# Mutating an antibody Fv against a Bacteroidota four helix bundle protein

The target was a four helix bundle protein from Bacteroidota, possibly one domain of the full protein.

Target sequence: MASIECVEDLQVWQLARDLSFYVKKLTLKGPFLKHFKFSSQITSAAGSTMDNVAEGFERDGNKEFINFLNIAKGSNGEVRSQSYRALDWNYISAEEHEKVLVLTEKLKFKLQGLIRTLKNSGGKGYK

Starting Fv, numbered sequentially along each chain: VH: QVQLVQSGAEVKKPGSSVKVSCKASGGNFRFDFIHWVRQAPGQGLEWMGEILLGAGGADYNQRFKGRVTITADESTSTAYMELSSLRSEDTAVYYCARSNAFGHPGALDIWGQGTLVTVSS VL: DIVMTQTPLSLSVTPGQPASISCRSSQSLSEISPSGQVHWYLQKPGQSPQLLIYEDSNRASGVPDRFSGSGSGTDFTLKISRVEAEDVGVYYCMQAILTPITFGQGTKLEIK

Here is the predicted structure of the unmutated complex.
């Protein structure tokens, strides 16, 4: 079974990696690629989701982990919001947008669950 | 060893409801997601939904829209699946299975023994 | 929904011979996720499914090394290098990249 010694074992990190990967692929197409500032913004938001999960994991204590997980949840919401602009500007198809919605919703669900469980632990930590 | 133990077989009439339990034992389950998967006789596996034992909050397969309710009782480490408005096509073995928040996404590494639900008039 | 299609649906194998099971997804899974995307389960007769392979190629704890998995994109394969009597059952592939989680229809393995 998987060990939780590394950030790579974290389910929410793995899901954030999927989101970052898919978002990057979307930005490499036609007019999306040419809109550098927007493509950089959405890629950065997806990367921040992944990176904040990792930073929270490496810091001591549940309170720090919860704080960074909340930041990651916020960045995930930012990606979701930006994907509507990508759709409205015809940078992505309706099918591609739906995949972003499914990925961001799944990650939000898992992040919320993890945050609530860490809060309910009474400060004992998962480590 | 983590184990999932389900409630016993049930015989139900069409139009009624069934509630199956899944108790986790042998470990710390606060970070475990409990999934519900059913298998009709001679058929394959169908995912119904999942719930986090430690904090609740269920996610559902839209195919079961309005008929399935998944809940959890953290104090007893028990998840429940309730299926309403039963039809003969709902006759199946209902499994619970777990994935862990600190493990690989979607991998169901521990399964319950299954609960046969028979819907007949 | 992502449809997972297994072939063959049934196979009969002489003990000691290899077996190969194919799983094909209706969409490219590697375009969405850079990690392994497909998990494999074995359901022995009268038993619950058990995890065999996770994320394409990693053996679950206690699974013999005669089981191997591979694949990417839409095509994924489970191989058994030498089939033994205890390998009888139904094999399922599964994806959990996009909700809802979906399984292949199953491949029944029998011994000749």
């Amino acid at each position: 079974m998987a060990s939780i010694e590394c950030v790579e074992d974290l389910q929410v990190w793995q899901l954030a990696r999927d989101l970052s990967f898919y978002v990057k692929k979307l930005t490499l197409k036609g007019p999306f690629l040419k809109h550098f500032k927007f493509s950089s913004q959405i890629t950065s938001a997806a990367g921040s989701t992944m990176d904040n999960v990792a930073e929270g994991f490496e810091r001591d204590g549940n309170k720090e982990f919860i704080n960074f997980l909340n930041i990651a949840k916020g960045s995930n919401g930012e990606v979701r919001s930006q994907s509507y602009r990508a759709l409205d500007w015809n940078y992505i198809s309706a099918e591609e947008h739906e995949k972003v919605l499914v990925l961001t919703e799944k990650l939000k669900f898992k992040l919320q669950g993890l945050i609530r469980t860490l809060k309910n632990s009474g400060g004992k930590g998962y480590k | 060893q983590v184990q999932l133990v389900q409630s016993g077989a049930e015989v139900k009439k069409p139009g009624s409801s069934v509630k199956v339990s899944c108790k986790a034992s042998g470990g710390n389950f606060r970070f475990d997601f409990i999934h519900w998967v059913r298998q009709a006789p001679g058929q394959g596996l169908e995912w119904m939904g999942e719930i986090l034992l430690g904090a609740g909050g269920a996610d559902y397969n839209q195919r079961f829209k309005g008929r399935v309710t998944i809940t959890a009782d953290e104090s007893t480490s028990t998840a429940y699946m309730e299926l309403s408005s039963l039809r003969s096509e709902d006759t199946a073995v209902y499994y619970c299975a777990r994935s862990n928040a600190f493990g690989h996404p979607g991998a169901l590494d521990i399964w319950g023994q299954g609960t046969l639900v028979t819907v007949s008039s | 929904d992502i449809v997972m299609t297994q072939t063959p649906l049934s196979l009969s194998v002489t003990p000691g011979q290899p077996a190969s099971i194919s799983c094909r997804s209706s969409q490219s899974l590697s375009e969405i996720s850079p990690s392994g995307q497909v998990h494999w389960y074995l359901q022995k007769p009268g038993q619950s499914p058990q995890l065999l392979i996770y994320e394409d190629s990693n053996r679950a704890s206690g699974v013999p090394d005669r089981f191997s998995g591979s694949g990417s994109g839409t095509d994924f394969t489970l191989k058994i290098s030498r089939v033994e009597a205890e390998d009888v059952g139904v094999y399922y592939c599964m994806q959990a990249i996009l909700t809802p989680i979906t399984f292949g229809q199953g491949t029944k393995l029998e011994i000749k």

All structures and binding effects here were computed rather than measured, so experiments might disagree.

## Design 1: light-chain I32→Q

Light-chain I32, in CDR-L1, rested against target L103. With glutamine there, the design was predicted to bind far more weakly and had no reliable pose. A polar amide was probably a poor partner for the leucine. The starting Fv remained the parent.

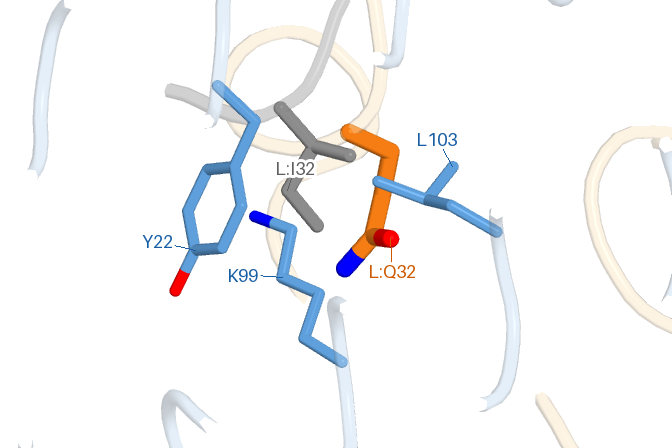
Light-chain I32→Q, with the old side chain gray, the new one orange, and target Y22, K99 and L103 blue. Dashes in these pictures mark polar contacts in a single prediction; the description keeps to bonds found in a majority of the models.

## Design 2: heavy-chain G54→L and F102→M

The backbone of heavy-chain G54 (CDR-H2) hydrogen-bonded to target N120, while heavy-chain F102 (CDR-H3) nestled among target I4, L10, L114 and Y126. The pair ranked far worse than the parent and could not be placed confidently. Leucine may have strained the loop, or methionine may have fitted less well than the ring.

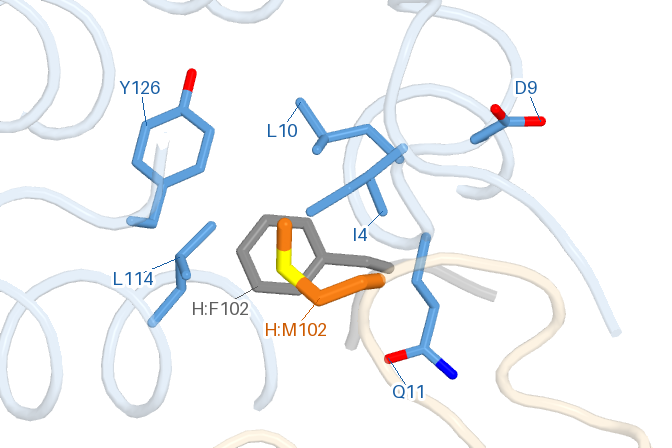
Heavy-chain F102→M, laid onto the parent's pose, with target I4, L10, L114 and Y126.

## Design 3: light-chain S30→D and I97→Y

Light-chain S30 (CDR-L1) grazed target F21 and K25, and light-chain I97 (CDR-L3) brushed target D18, L103 and K106. The predicted effect was strongly negative, leaving the binding geometry uncertain. Such faint contacts did not explain the loss, although added charge or bulk might have contributed.

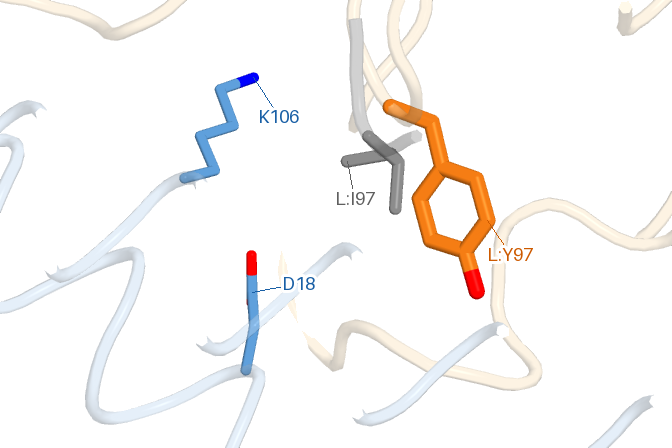
Light-chain I97→Y with target D18 and K106.

## Design 4: heavy-chain E50→W, H104→I and P105→H; light-chain T99→M

Heavy-chain E50 (CDR-H2) touched target F109 and formed a salt bridge with target K110. In CDR-H3, P105 lay against target Q11 and Q14, which H104 only skimmed. Light-chain T99 (CDR-L3) grazed target V102 and K106.

These mutations were predicted to destabilize the complex greatly, and no dependable pose emerged. Trading a salt bridge for bulky tryptophan was one plausible cause among several.

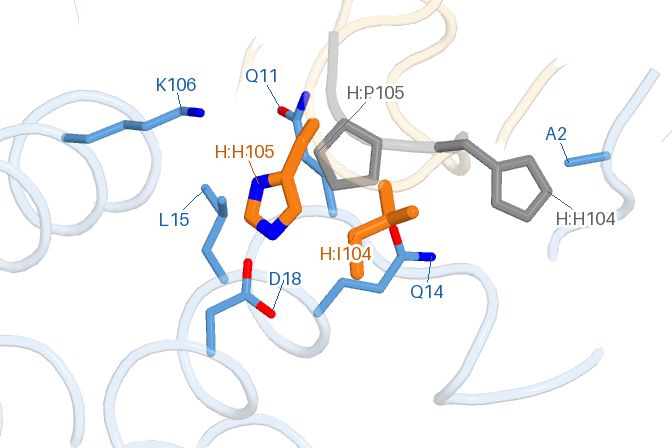
Heavy-chain P105→H and H104→I, overlaid on the parent's pose, with target Q11, Q14 and L15.

## Design 5: heavy-chain H104→P

Heavy-chain H104 made only marginal contact with target Q11 and Q14. Proline was predicted to strengthen binding, and this design became the parent.

Proline's own contacts were just as marginal, but heavy-chain S99 and the backbone of heavy-chain N100 gained hydrogen bonds to target Q11. Heavy-chain A55 also reached target G113. By restricting the backbone, proline may have held CDR-H3 in a shape suited to the target.

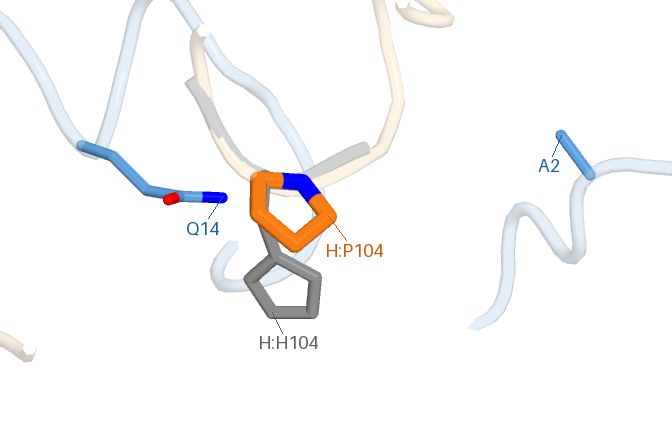
Heavy-chain H104→P with target A2 and Q14.

## Design 6: heavy-chain P105→S; light-chain L98→Y

In the new parent, heavy-chain P105 contacted target Q11, Q14 and L15, and light-chain L98 (CDR-L3) covered target V102 and L103. The design ranked far worse.

Serine kept only target Q11, and tyrosine merely brushed target K99. Heavy-chain S99 lost its hydrogen bond, although light-chain E31 gained a salt bridge to target K99. Losing leucine's hydrophobic packing was a likely cost, but neither mutation was tested alone.

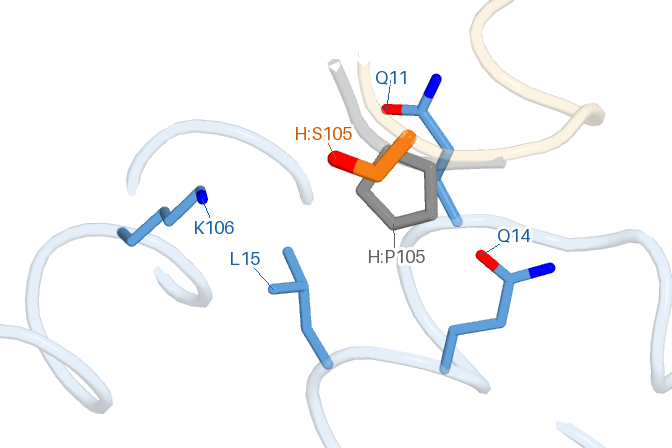
Heavy-chain P105→S with target Q11, Q14 and L15.

## Design 7: heavy-chain A55→L and P104→N; light-chain E31→W and S33→R

Heavy-chain A55 (CDR-H2) sat against target G113 and R116, and heavy-chain P104 skimmed target Q11 and Q14. In CDR-L1, E31 touched target K25 and S33 hydrogen-bonded to target D18.

The combination was predicted to weaken binding sharply and yielded no trustworthy pose. The three larger side chains may have crowded the interface, and removing proline may have loosened CDR-H3.

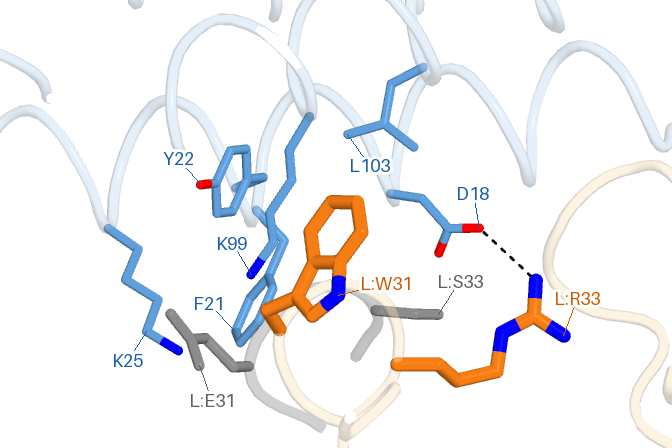
Light-chain E31→W and S33→R with target D18, F21 and K25.

## Design 8: heavy-chain R30→Q, A55→V and G106→K; light-chain S30→G

Heavy-chain R30 (CDR-H1) hydrogen-bonded to target S121, and heavy-chain A55 met target G113 and R116. Heavy-chain G106 (CDR-H3) and light-chain S30 lightly touched target Q11 and F21, respectively. The predicted effect was negative.

Lysine formed a salt bridge with target D18, glutamine shifted to target T117, and valine contacted target R116 and T117. Glycine still grazed target F21. However, the hydrogen bonds to target N120 and S121 disappeared, along with some packing by heavy-chain P105, perhaps outweighing the new charge pair.

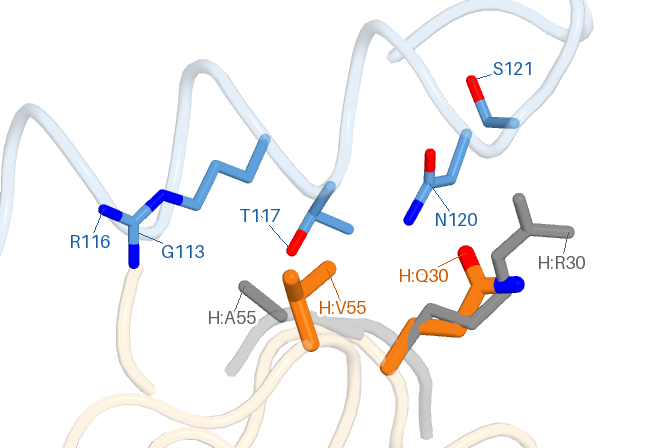
Heavy-chain A55→V and R30→Q with target G113, R116, T117 and S121.

## Design 9: heavy-chain D59→E and S99→V; light-chain P34→D and A96→L

Heavy-chain D59 (CDR-H2) touched target F109, and heavy-chain S99 (CDR-H3) hydrogen-bonded to target Q11. Light-chain P34 (CDR-L1) lay against target R17, D18 and F21, while the backbone of light-chain A96 (CDR-L3) hydrogen-bonded to target K106.

This design was predicted to bind much more weakly, and its placement was uncertain. Valine's lack of a hydroxyl, or repulsion between the new aspartate and target D18, could have contributed.

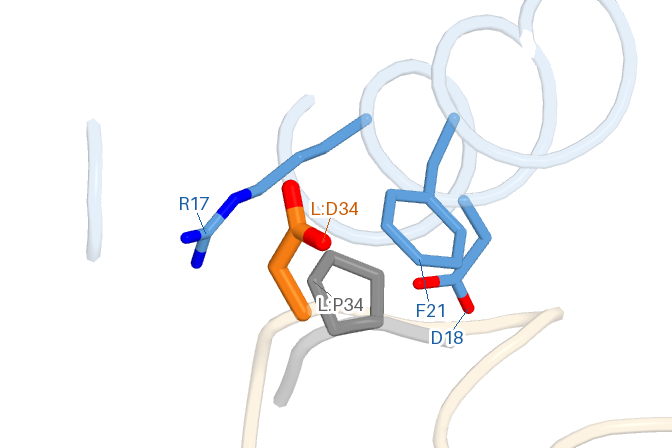
Light-chain P34→D, superimposed on the parent's pose, with target R17, D18 and F21.

## Design 10: light-chain S35→Y and T99→Y

Light-chain S35 (CDR-L1) scarcely reached target R17 and D18, and light-chain T99 grazed target V102 and K106. The two tyrosines were predicted to destabilize the complex.

Light-chain Y35 leaned on target Q14 and R17, and light-chain Y99 on target K106, which gained salt bridges to heavy-chain E50 and D59. Yet heavy-chain G54 and S99 lost their hydrogen bonds, and heavy-chain P105 lost its packing against target Q14. The rings may have nudged the Fv out of position.

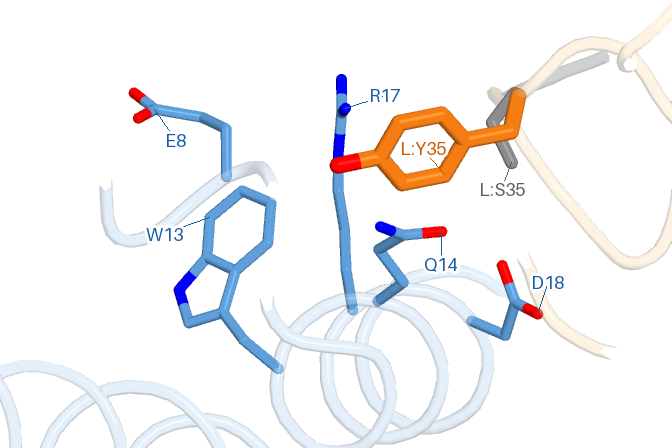
Light-chain S35→Y with target Q14, R17 and D18.

## Design 11: heavy-chain F31→K and F102→Y

Heavy-chain F31 (CDR-H1) fitted against target L114, T117, L118 and Y126, and heavy-chain F102 against target I4, L10 and Y126. The design ranked worse than the parent.

Lysine found no lasting contact, while tyrosine touched target E5 and L10. Reduced coverage of this largely hydrophobic patch probably explained the decline.

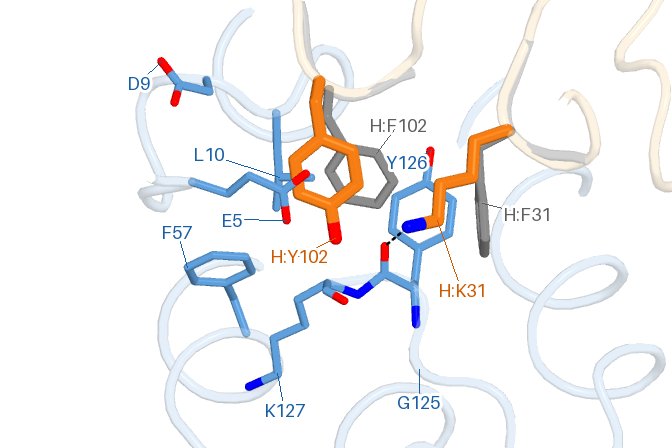
Heavy-chain F102→Y and F31→K with target E5, L10 and Y126.

## Design 12: heavy-chain G103→S

Heavy-chain G103 (CDR-H3) shared a backbone-to-backbone hydrogen bond with target D9. Serine left predicted binding essentially unchanged and was not kept. It made a backbone hydrogen bond to target Q11 instead, and heavy-chain P105 lost its packing against target Q14, apparently an even trade.

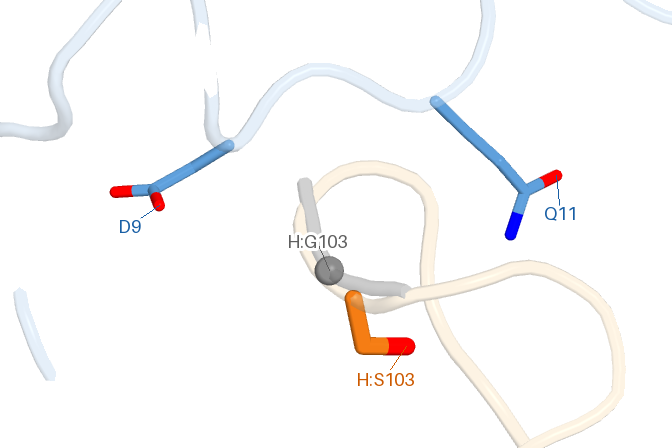
Heavy-chain G103→S with target D9 and Q11.

## Design 13: heavy-chain A55→S and G57→D

In CDR-H2, A55 contacted target G113 and R116, while G57 just brushed target F109. The double mutant was predicted to bind more tightly and replaced the parent.

Serine stayed against target G113 and added a backbone hydrogen bond with target T117. Aspartate lay along target F109, G113 and R116, forming a salt bridge with the arginine. Charge pairing seemed a likely benefit, though the two contributions were not separated.

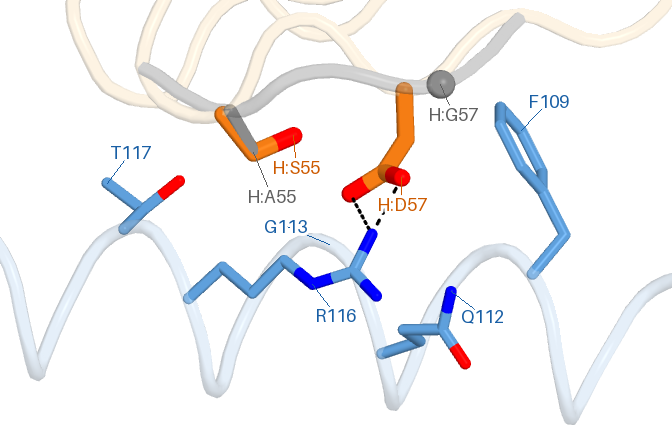
Heavy-chain A55→S and G57→D with target F109, G113, R116 and T117.

## Design 14: heavy-chain P105→S; light-chain V38→I, I97→V and T99→N

Heavy-chain P105 contacted target Q11, Q14 and L15. Light-chain V38 (CDR-L1) had no persistent target contact. Light-chain I97 skimmed target D18, L103 and K106, and light-chain T99 grazed target V102 and K106. Together the mutations were predicted to stabilize the complex, and all were kept.

Serine retained target Q11, and both it and heavy-chain G103 gained backbone hydrogen bonds to target Q14. Light-chain I38 and V97 contributed little or no contact. Asparagine hydrogen-bonded to target K106, which lost its bond to light-chain A96 but gained salt bridges to heavy-chain E50 and D59.

This polar network may have helped, although the same bridges had not rescued design 10. Heavy-chain P105→S was at least tolerated here, casting suspicion on light-chain L98→Y in design 6.

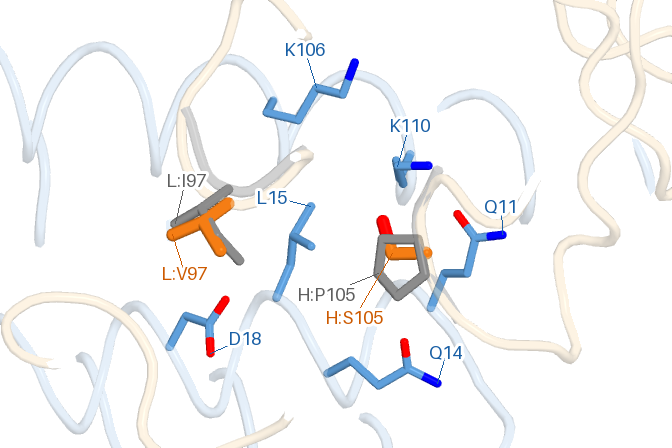
Heavy-chain P105→S and light-chain I97→V with target Q11, Q14, D18 and K106.

## What the predictions favored

Design 14 was the best overall and ranked far better than the start, with a confidently predicted interface. It carried heavy-chain A55→S, G57→D, H104→P and P105→S, plus light-chain V38→I, I97→V and T99→N.

Final sequence: VH: QVQLVQSGAEVKKPGSSVKVSCKASGGNFRFDFIHWVRQAPGQGLEWMGEILLGSGDADYNQRFKGRVTITADESTSTAYMELSSLRSEDTAVYYCARSNAFGPSGALDIWGQGTLVTVSS VL: DIVMTQTPLSLSVTPGQPASISCRSSQSLSEISPSGQIHWYLQKPGQSPQLLIYEDSNRASGVPDRFSGSGSGTDFTLKISRVEAEDVGVYYCMQAVLNPITFGQGTKLEIK

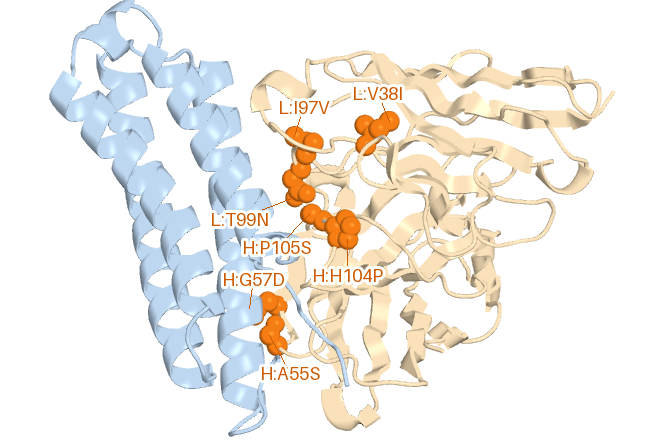
The final complex, with the target pale blue, the Fv pale orange and mutated side chains as orange spheres.

The predictions favored keeping two hydrophobic patches covered. Heavy-chain F31 and F102 supplied aromatic rings around target L10, L114 and Y126, while light-chain I32 and L98 supplied aliphatic side chains around target L103.

Nearby, the favored designs placed acidic heavy-chain E50, D57 and D59 opposite target K106, K110 and R116, with compact polar residues at heavy-chain 55 and light-chain 33 and 99. CDR-H3 hydrogen-bonded to target D9, Q11 and Q14, and its proline at 104 was the only gain isolated to one mutation.

The predictions disfavored glutamine at light-chain 32 and, less conclusively, combinations that replaced the other hydrophobic anchors or added bulky side chains. New contacts were not enough in designs that gave up the heavy-chain G54 hydrogen bond and existing packing.